# UPF0235 protein F2940_03195: nanobody recognition of a tryptophan-rich edge

## The site and the starting interface

The chemical problem at this site was one of mixed surfaces. Neighboring tryptophans and a few aliphatic residues offered a greasy face to bury, but threonines and exposed backbone lay close beside them. A binder therefore had to cover the hydrophobic part without stranding polar groups at the rim. The target was UPF0235 protein F2940_03195, from an Actinomycetota bacterium, and the binder was a nanobody. The structures and binding outcomes described here all came from a computer model that predicts structure; none was measured.

Target sequence: MNDPHLWWEGTATGMNLFVRVVPGAKKSEIAAITAEYVRIRLHAQAVEGQANAELLRFIAQWCNVRKSAVSLVNGEHARLKKVAIDGLYCPPDTTMF

Starting nanobody: QVQLQESGGGLVQAGGSLRLSCAASGSLSSFVAMGWYRQAPGKQRELVAVIMGRLILYADSVKGRFTISRDNAKNTVYLQMDSLRPEDTAVYYCNAIDRRRPEVQYWGQGTQVTVSS

A model of the two together, with the target as the first chain:
């Protein structure tokens, strides 16, 4: 069963984000927030380890949390990724987008 | 106990309009987000619209036709549905996410919307 999800969800230890990535950008930035996911452009080559590392770094910066609080739950090889953020229970303010 | 109660469903002809209401048993400030989902027979439940603070998002299938809004004084969230189509026929559910425990979600009982051609 594939129930649609909101672009984020709460967990007992924090939250998860659902992210679609576009590598090869001039800078890492949030491109859009849709009902189901955040689209993020990454300043990284489309090389799995580099793109994933930049994604986690960018999310930590965006959410103002330590890099160690941000981890990839699944989607290592996919455009749609699930990212956990420990200790942050609601998304940051998105009014700037 | 948080309770959500939907109302405003019914039978309407294609091209018509309906306004759904979702009354919460307490202040809307206790929720980080509220929204509407729908489920047609034989299909999976799908997101329709969500309001989270000033952020409002819609499913692509309803964008431009449906409007979510809230009235904090009445502890009520609305879904204005215009230009209705037979494919909008579904049970519509109100949903809220607890602010203090966002892994906790609340659901209403659902209200039927039937759009005839």
């Amino acid at each position: 069963m594939n129930d649609p999800h909101l672009w984020w969800e709460g967990t007992a230890t924090g939250m998860n984000l659902f992210v679609r990535v576009v590598p090869g950008a001039k800078k890492s930035e949030i491109a859009a927030i849709t009902a189901e996911y955040v689209r993020i452009r990454l300043h990284a080559q489309a090389v799995e380890g580099q793109a994933n590392a930049e994604l986690l770094r960018f999310i930590a910066q965006w959410c103002n949390v330590r890099k160690s609080a941000v981890s990839l739950v699944n989607g290592e090889h996919a455009r749609l990724k699930k990212v956990a953020i420990d200790g942050l229970y609601c998304p940051p303010d998105t009014t700037m987008f | 106990q948080v309770q959500l109660q939907e109302s405003g469903g019914g039978l309407v002809q294609a091209g018509g309009s309906l306004r759904l209401s979702c009354a919460a048993s307490g202040s809307l400030s206790s929720f980080v987000a509220m929204g509407w989902y729908r489920q047609a027979p034989g299909k999976q439940r799908e997101l329709v619209a969500v309001i989270m603070g000033r952020l409002i998002l819609y499913a692509d299938s309803v964008k431009g036709r449906f409007t979510i809004s809230r009235d904090n004084a009445k502890n009520t969230v609305y879904l204005q549905m215009d230009s209705l189509r037979p494919e909008d026929t579904a049970v519509y559910y109100c949903n809220a996410i607890d602010r203090r425990r966002p892994e906790v979600q609340y659901w209403g009982q659902g209200t039927q919307v039937t759009v005839s051609s």

Residues are numbered sequentially along each chain, not by an antibody scheme. In the starting model, CDR1 residue V32 packed on the target's W8 and C90. From CDR2, V50 met the target's L6, M52 met W8 and P91, R54 met T95, L55 met W7, and L57 covered I33, T34 and A35. Framework residue L47 also touched A35. From CDR3, I97 lay on W8, P102 on W8 and Y89, and E103 on T11.

## The loop tips and the W8 pocket

The opening variant, S30R/G53D, put a positive charge in CDR1 and a negative one in CDR2. The pair was predicted to be tolerated, with binding about level with the starting design, which stayed the current lead. Neither position had a steady target contact before or after, which probably explains the small effect.

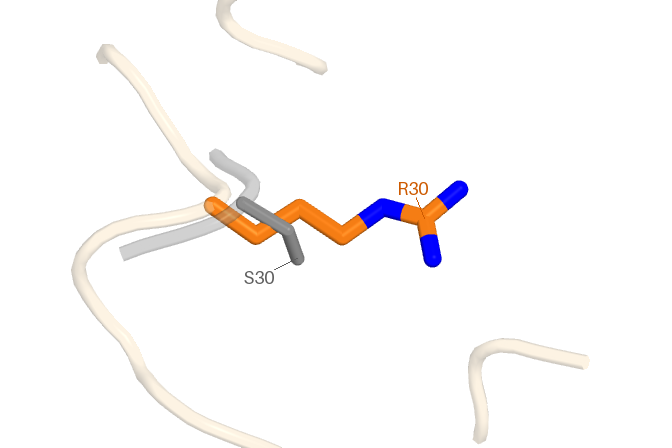
Close-up of S30R, with the old side chain in gray and the new one in orange; no target residue is close enough to be drawn. Each close-up shows one of several predicted models, with close polar atoms joined by dashes; the text follows the consensus of the predictions, so the two can differ.

Y58F/P102S changed the end of CDR2 and a CDR3 contact. The combination was predicted to diminish binding, and the lead was kept. Y58 had only grazed the target's A35, while P102 had packed on W8 and Y89. The model gave no reliable placement for the new side chains. Serine offers less nonpolar surface than proline, a possible reason, but the two substitutions were not separated.

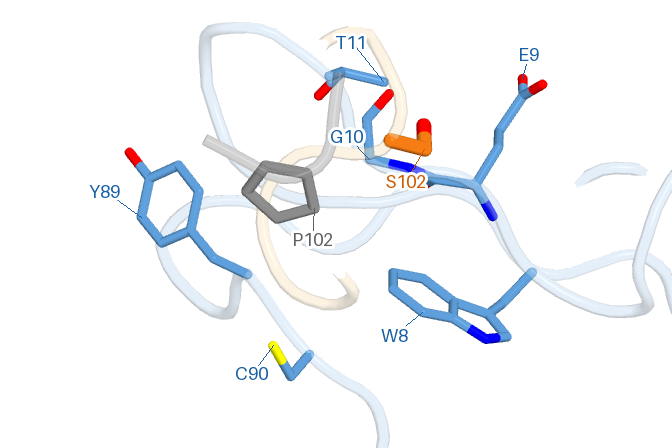
Close-up of P102S, laid onto the earlier design's pose, with the target's W8, E9, G10, T11, Y89 and C90.

V50W enlarged a CDR2 side chain that had rested on the target's L6. On its own, this substitution was predicted to be damaging, and V50 was retained. The pose of W50 was uncertain, so its new surroundings could not be read; the likeliest reason is that the large indole did not fit where compact valine had.

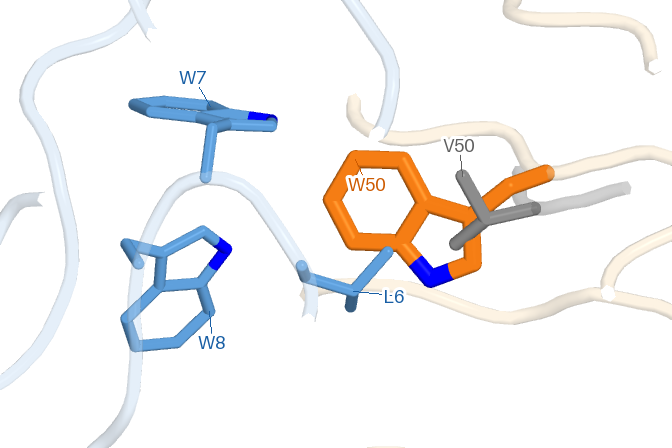
Close-up of V50W with the target's L6, W7 and W8.

L55I/P102F altered CDR2 and CDR3 together. It was predicted to be severely damaging and was not carried forward. L55 had packed on the target's W7, and P102 on W8 and Y89; neither replacement could be placed with confidence. Phenylalanine is much bulkier than proline, which may have disturbed the CDR3 contact, though the model did not show how much L55I contributed.

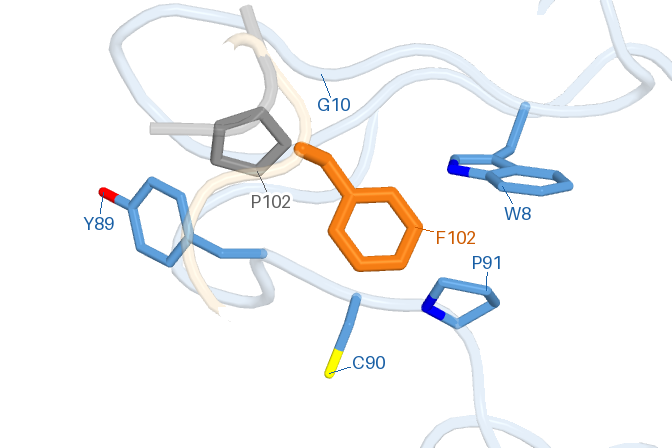
Close-up of P102F with the target's W8, G10, Y89, C90 and P91.

V32Y tested a larger, more polar side chain in CDR1. Binding was predicted to diminish sharply, and V32 stayed in the lead. Valine had packed on the target's W8 and C90, while tyrosine had no dependable pose. Since this was a single substitution, the predicted loss belonged to it; the added ring and hydroxyl were probably a poor match for a small nonpolar contact.

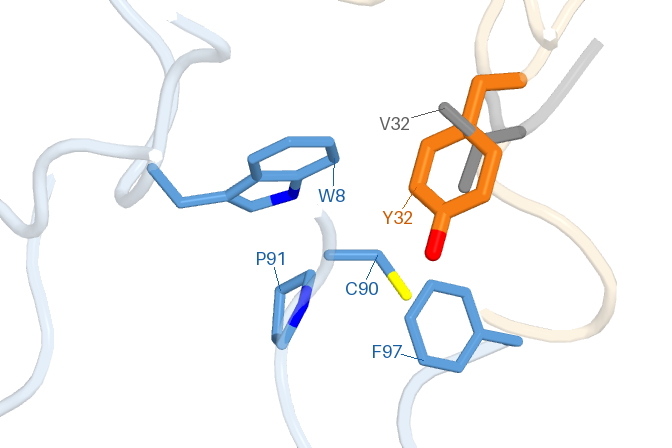
Close-up of V32Y with the target's W8, C90, P91 and F97.

## The CDR2 strip over W7, I33 and A35

L55R/L57A exchanged two CDR2 leucines, one for a charged side chain and one for a very small one. The model predicted a severe loss of binding, so neither was adopted. L55 had covered the target's W7, and L57 had covered I33, T34 and A35. Both replacements were without a trustworthy pose. Together they removed much of the nonpolar surface facing this strip, a plausible cause that cannot be divided between them.

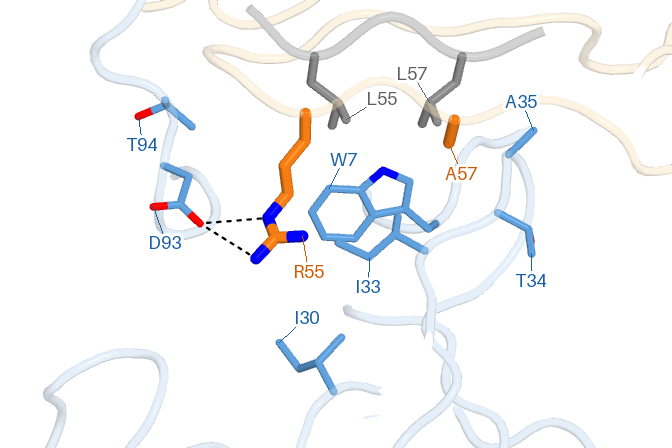
Close-up of L55R and L57A with the target's W7, I30, I33, T34, A35, D93 and T94.

V32I/L57F kept both positions nonpolar while adding size. The variant was predicted to be advantageous, and it became the current lead. I32 held the same contacts as V32, with the target's W8 and C90. F57 kept I33 and A35, gave up T34 and reached W7. Elsewhere, binder residues Y37 and R45 gained contact with the target's P4, and L47 with L6, while R54 lost T95, L55 lost W7 and P102 lost Y89. The aromatic ring at position 57 may have helped by covering W7, but the credit was shared with V32I.

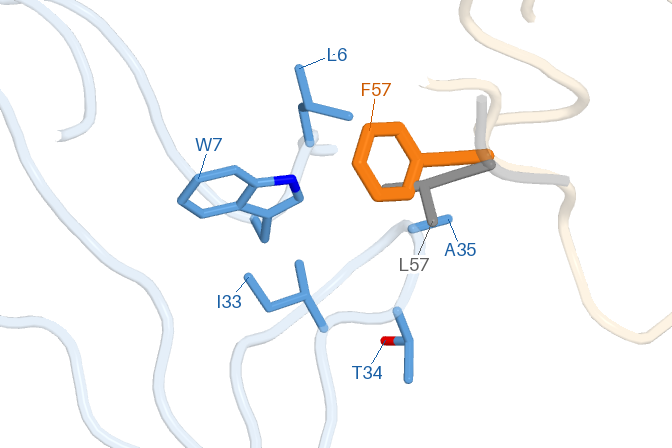
Close-up of L57F with the target's L6, W7, I33, T34 and A35.

V50A/F57Y trimmed one CDR2 side chain and added a hydroxyl to another. It was predicted to be severely damaging, leaving the lead unchanged. V50 had packed on the target's L6, and F57 on W7, I33 and A35; the contacts of A50 and Y57 remained unresolved. A smaller residue at 50 and a more polar one at 57 would both weaken a nonpolar patch, although the variant did not show which mattered more.

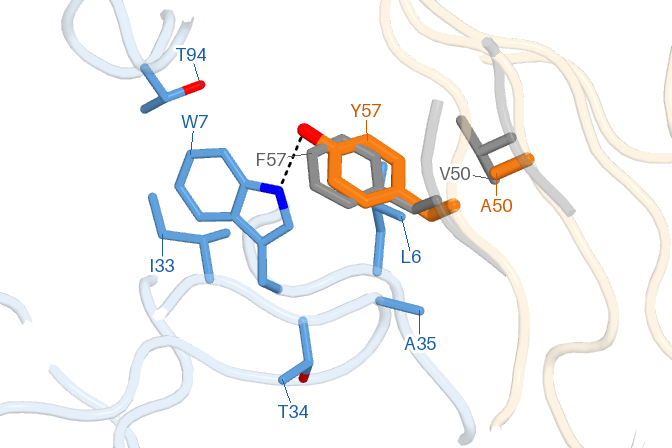
Close-up of F57Y and V50A with the target's L6, W7, I33, T34, A35 and T94.

## The CDR3 rim and its CDR2 neighbors

P102I/E103W replaced adjacent CDR3 residues with larger nonpolar ones. A strong loss of binding was predicted, and the lead stood. P102 had packed on the target's W8, and E103 on T11. No confident arrangement emerged for either new side chain. Added bulk at the rim is a reasonable suspect, with the two positions left unseparated.

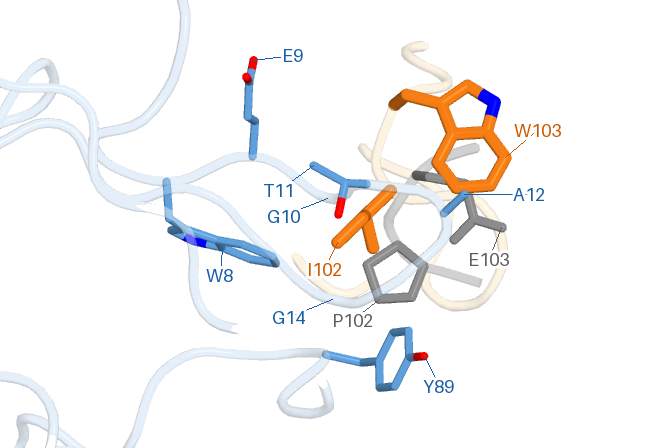
Close-up of P102I and E103W with the target's W8, E9, G10, T11, A12, G14 and Y89.

M52F/F57S placed a ring at one CDR2 position and removed one at another. The result was predicted to be severely damaging, and the variant was set aside. M52 had rested on the target's W8, and F57 on W7, I33 and A35. The replacements had no settled pose. Serine is small and polar, so loss of hydrophobic cover at 57 probably contributed, while the effect of M52F remained unknown.

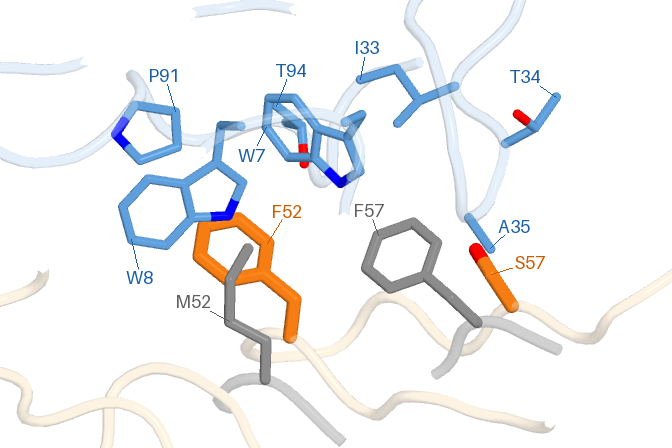
Close-up of M52F and F57S with the target's W7, W8, I33, T34, A35, P91 and T94.

G53N added a polar side chain to the CDR2 tip. It was predicted to be tolerated, with essentially no change in binding, and G53 remained in the lead. Neither glycine nor asparagine made a steady target contact, in keeping with the neutral outcome.

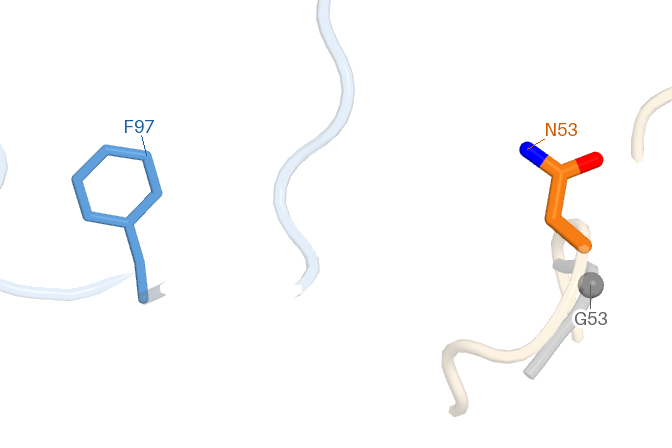
Close-up of G53N with the target's F97.

I97D/E103K introduced an acid at one CDR3 position and reversed the charge at another. The pair was predicted to be severely damaging and was not kept. I97 had no steady target contact in the current lead, though it had touched the target's W8 in the starting model; E103 had packed on T11. The new contacts were not resolved. The altered charges may have suited this rim poorly, but their effects could not be told apart.

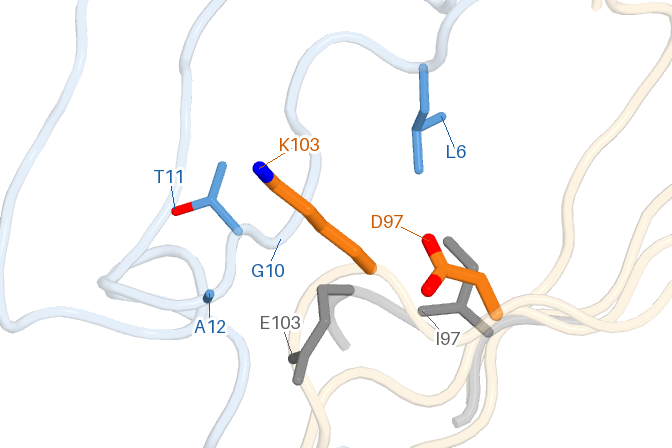
Close-up of E103K and I97D, laid onto the earlier design's pose, with the target's L6, G10, T11 and A12.

M52F/F57V again put phenylalanine at 52, now with a small nonpolar residue at 57. Binding was predicted to diminish, and the lead was unchanged. M52 had packed on the target's W8, and F57 on W7, I33 and A35; the model was unsure where F52 and V57 would sit. Valine covers less surface than phenylalanine, which may explain part of the loss, but M52F was present as well.

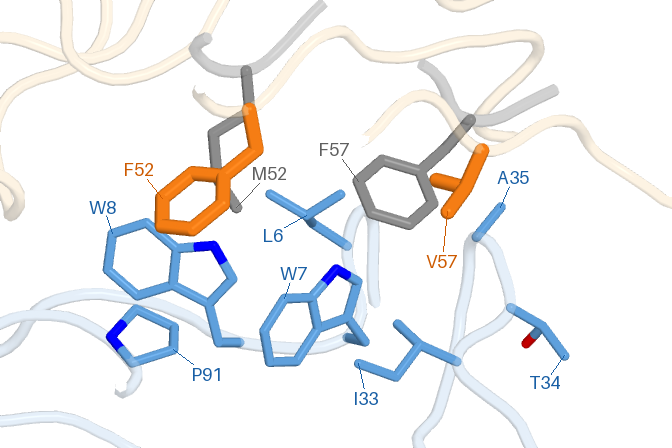
Close-up of F57V and M52F with the target's L6, W7, W8, I33, T34, A35 and P91.

R54K/P102R kept a positive charge in CDR2 and added one in CDR3. It was predicted to be severely damaging, so the lead was retained. R54 had no steady contact at this stage, whereas P102 packed on the target's W8. Neither new side chain had a reliable pose. A long, charged residue probably replaced compact proline poorly, though R54K was not tested alone.

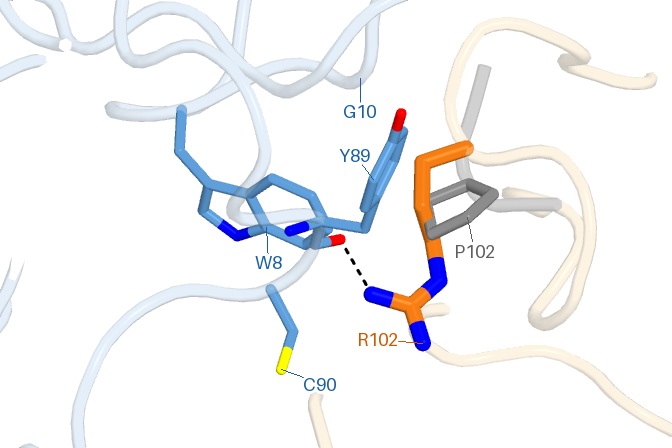
Close-up of P102R with the target's W8, G10, Y89 and C90.

I32K/E103F put a charge in CDR1 and a ring in CDR3. The model predicted severe damage to binding, and neither substitution was carried forward. I32 had packed on the target's W8 and C90, and E103 on T11; the replacements could not be placed dependably. Lysine's charge was likely unfavorable at a nonpolar contact, but E103F may also have contributed.

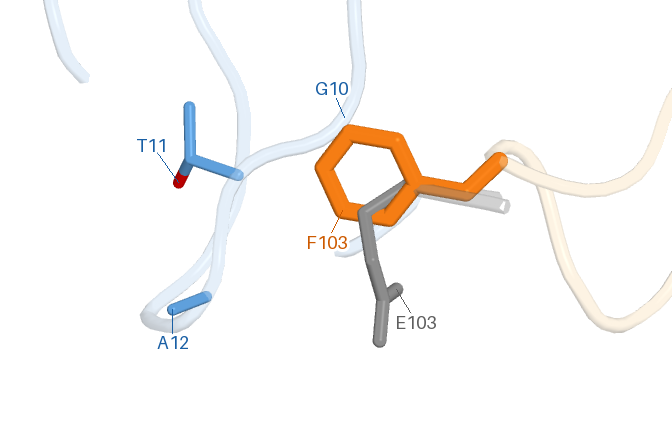
Close-up of E103F with the target's G10, T11 and A12.

G53Q/F57Y combined a longer polar side chain at the CDR2 tip with tyrosine at 57. This, too, was predicted to be severely damaging, and the lead was kept. G53 had no steady contact, while F57 covered the target's W7, I33 and A35. The new pose was unresolved. The polar hydroxyl of Y57 is one possible cause, but G53Q was not isolated from it.

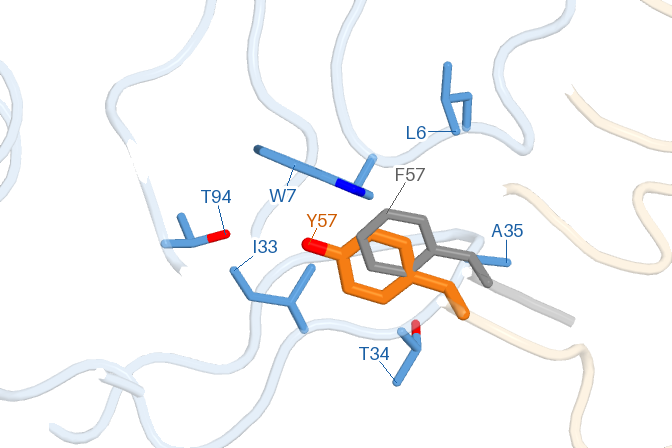
Close-up of F57Y with the target's L6, W7, I33, T34, A35 and T94.

P102T exchanged proline for a compact side chain carrying a hydroxyl. This single substitution was predicted to boost binding by a large margin and became the current lead. T102 kept the packing on the target's W8 and added a side-chain hydrogen bond to the backbone of Y89. That extra polar contact, made without giving up W8, is the likely reason.

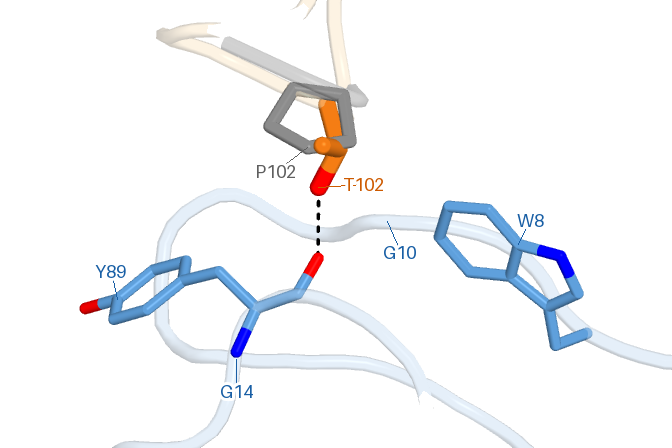
Close-up of P102T with the target's W8, G10, G14 and Y89.

E103Y placed an aromatic ring at the neighboring CDR3 position. By itself, it was predicted to be severely damaging, and E103 stayed. Glutamate had packed on the target's T11 and A12; tyrosine had no confident placement. The larger, uncharged side chain was probably a poor substitute at this rim.

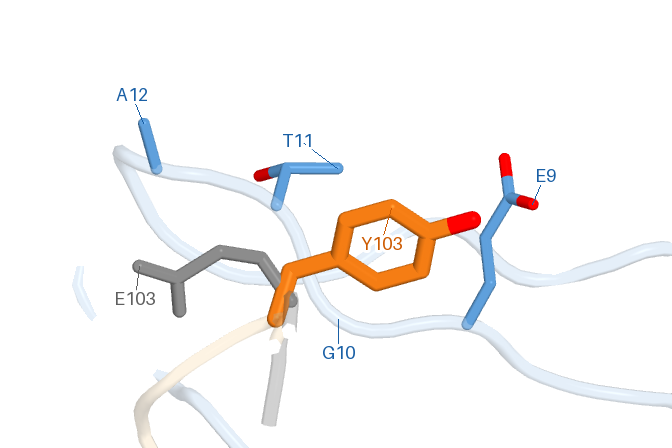
Close-up of E103Y, laid onto the earlier design's pose, with the target's E9, G10, T11 and A12.

## The far end of CDR2

I56K/Y58P changed two CDR2 residues at the margin of the interface. The pair was predicted to be advantageous and was taken into the lead. Position 56 had no steady target contact before or after, and position 58 only grazed the target's A35 in both cases. The contacts therefore did not explain the gain or show which substitution produced it.

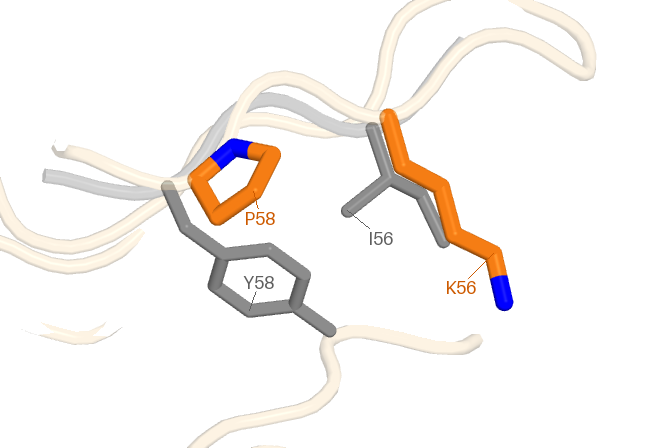
Close-up of Y58P and I56K; no target residue is close enough to be drawn.

This lead, carrying V32I/I56K/L57F/Y58P/P102T, was the overall best design, and its binding was predicted to be far better than that of the starting nanobody.

Final nanobody: QVQLQESGGGLVQAGGSLRLSCAASGSLSSFIAMGWYRQAPGKQRELVAVIMGRLKFPADSVKGRFTISRDNAKNTVYLQMDSLRPEDTAVYYCNAIDRRRTEVQYWGQGTQVTVSS

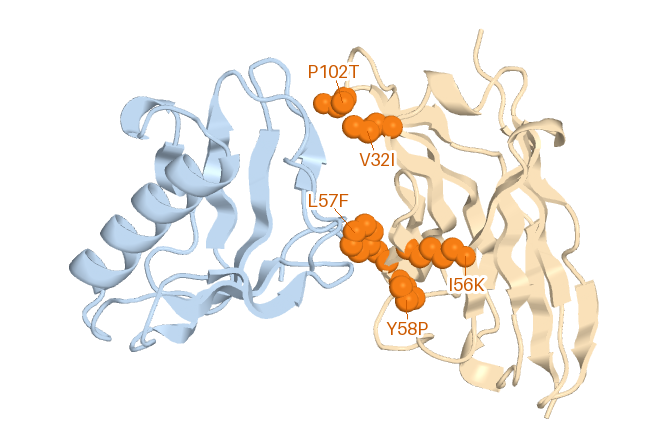
The whole final complex, with the target in pale blue, the binder in pale orange and the side chains that differ from the start as orange spheres.

## What this target wants from a binder

The predictions favored a nonpolar core with a selective polar rim. In the final model, binder residues I32, M52, I97 and T102 all packed on the target's W8, while F57 covered W7, I33 and A35. L47 and V50 met L6, and L55 lay against T94 and T95.

At position 32, a compact aliphatic side chain is the favored choice. Tyrosine was predicted to be damaging alone, and lysine appeared only in a damaging pair. Position 50 favored valine: tryptophan was predicted to be damaging by itself, while alanine's part in its pair is unresolved. Position 57 favored a large, fully nonpolar side chain, with phenylalanine in the best design. Alanine, serine, valine and tyrosine all occurred in damaging combinations, so caution about them is sensible but not proof against each one.

Position 102 gave the clearest favorable lesson. Threonine could pack on the target's W8 and hydrogen-bond to the Y89 backbone. A hydroxyl alone may not suffice, since serine occurred in a damaging pair, though Y58F accompanied it. Bulky or charged choices there also fared poorly in pairs. At 103, the predictions favored keeping glutamate beside T11: tyrosine was damaging alone, and tryptophan, phenylalanine and lysine each appeared in damaging pairs.

Positions 52, 55 and 97 are best kept nonpolar for now, because their replacements were never tested alone. The tip at 53 tolerated asparagine, and tolerated aspartate alongside S30R, but offered no predicted gain. I56K/Y58P is worth keeping as a pair until its separate effects are known.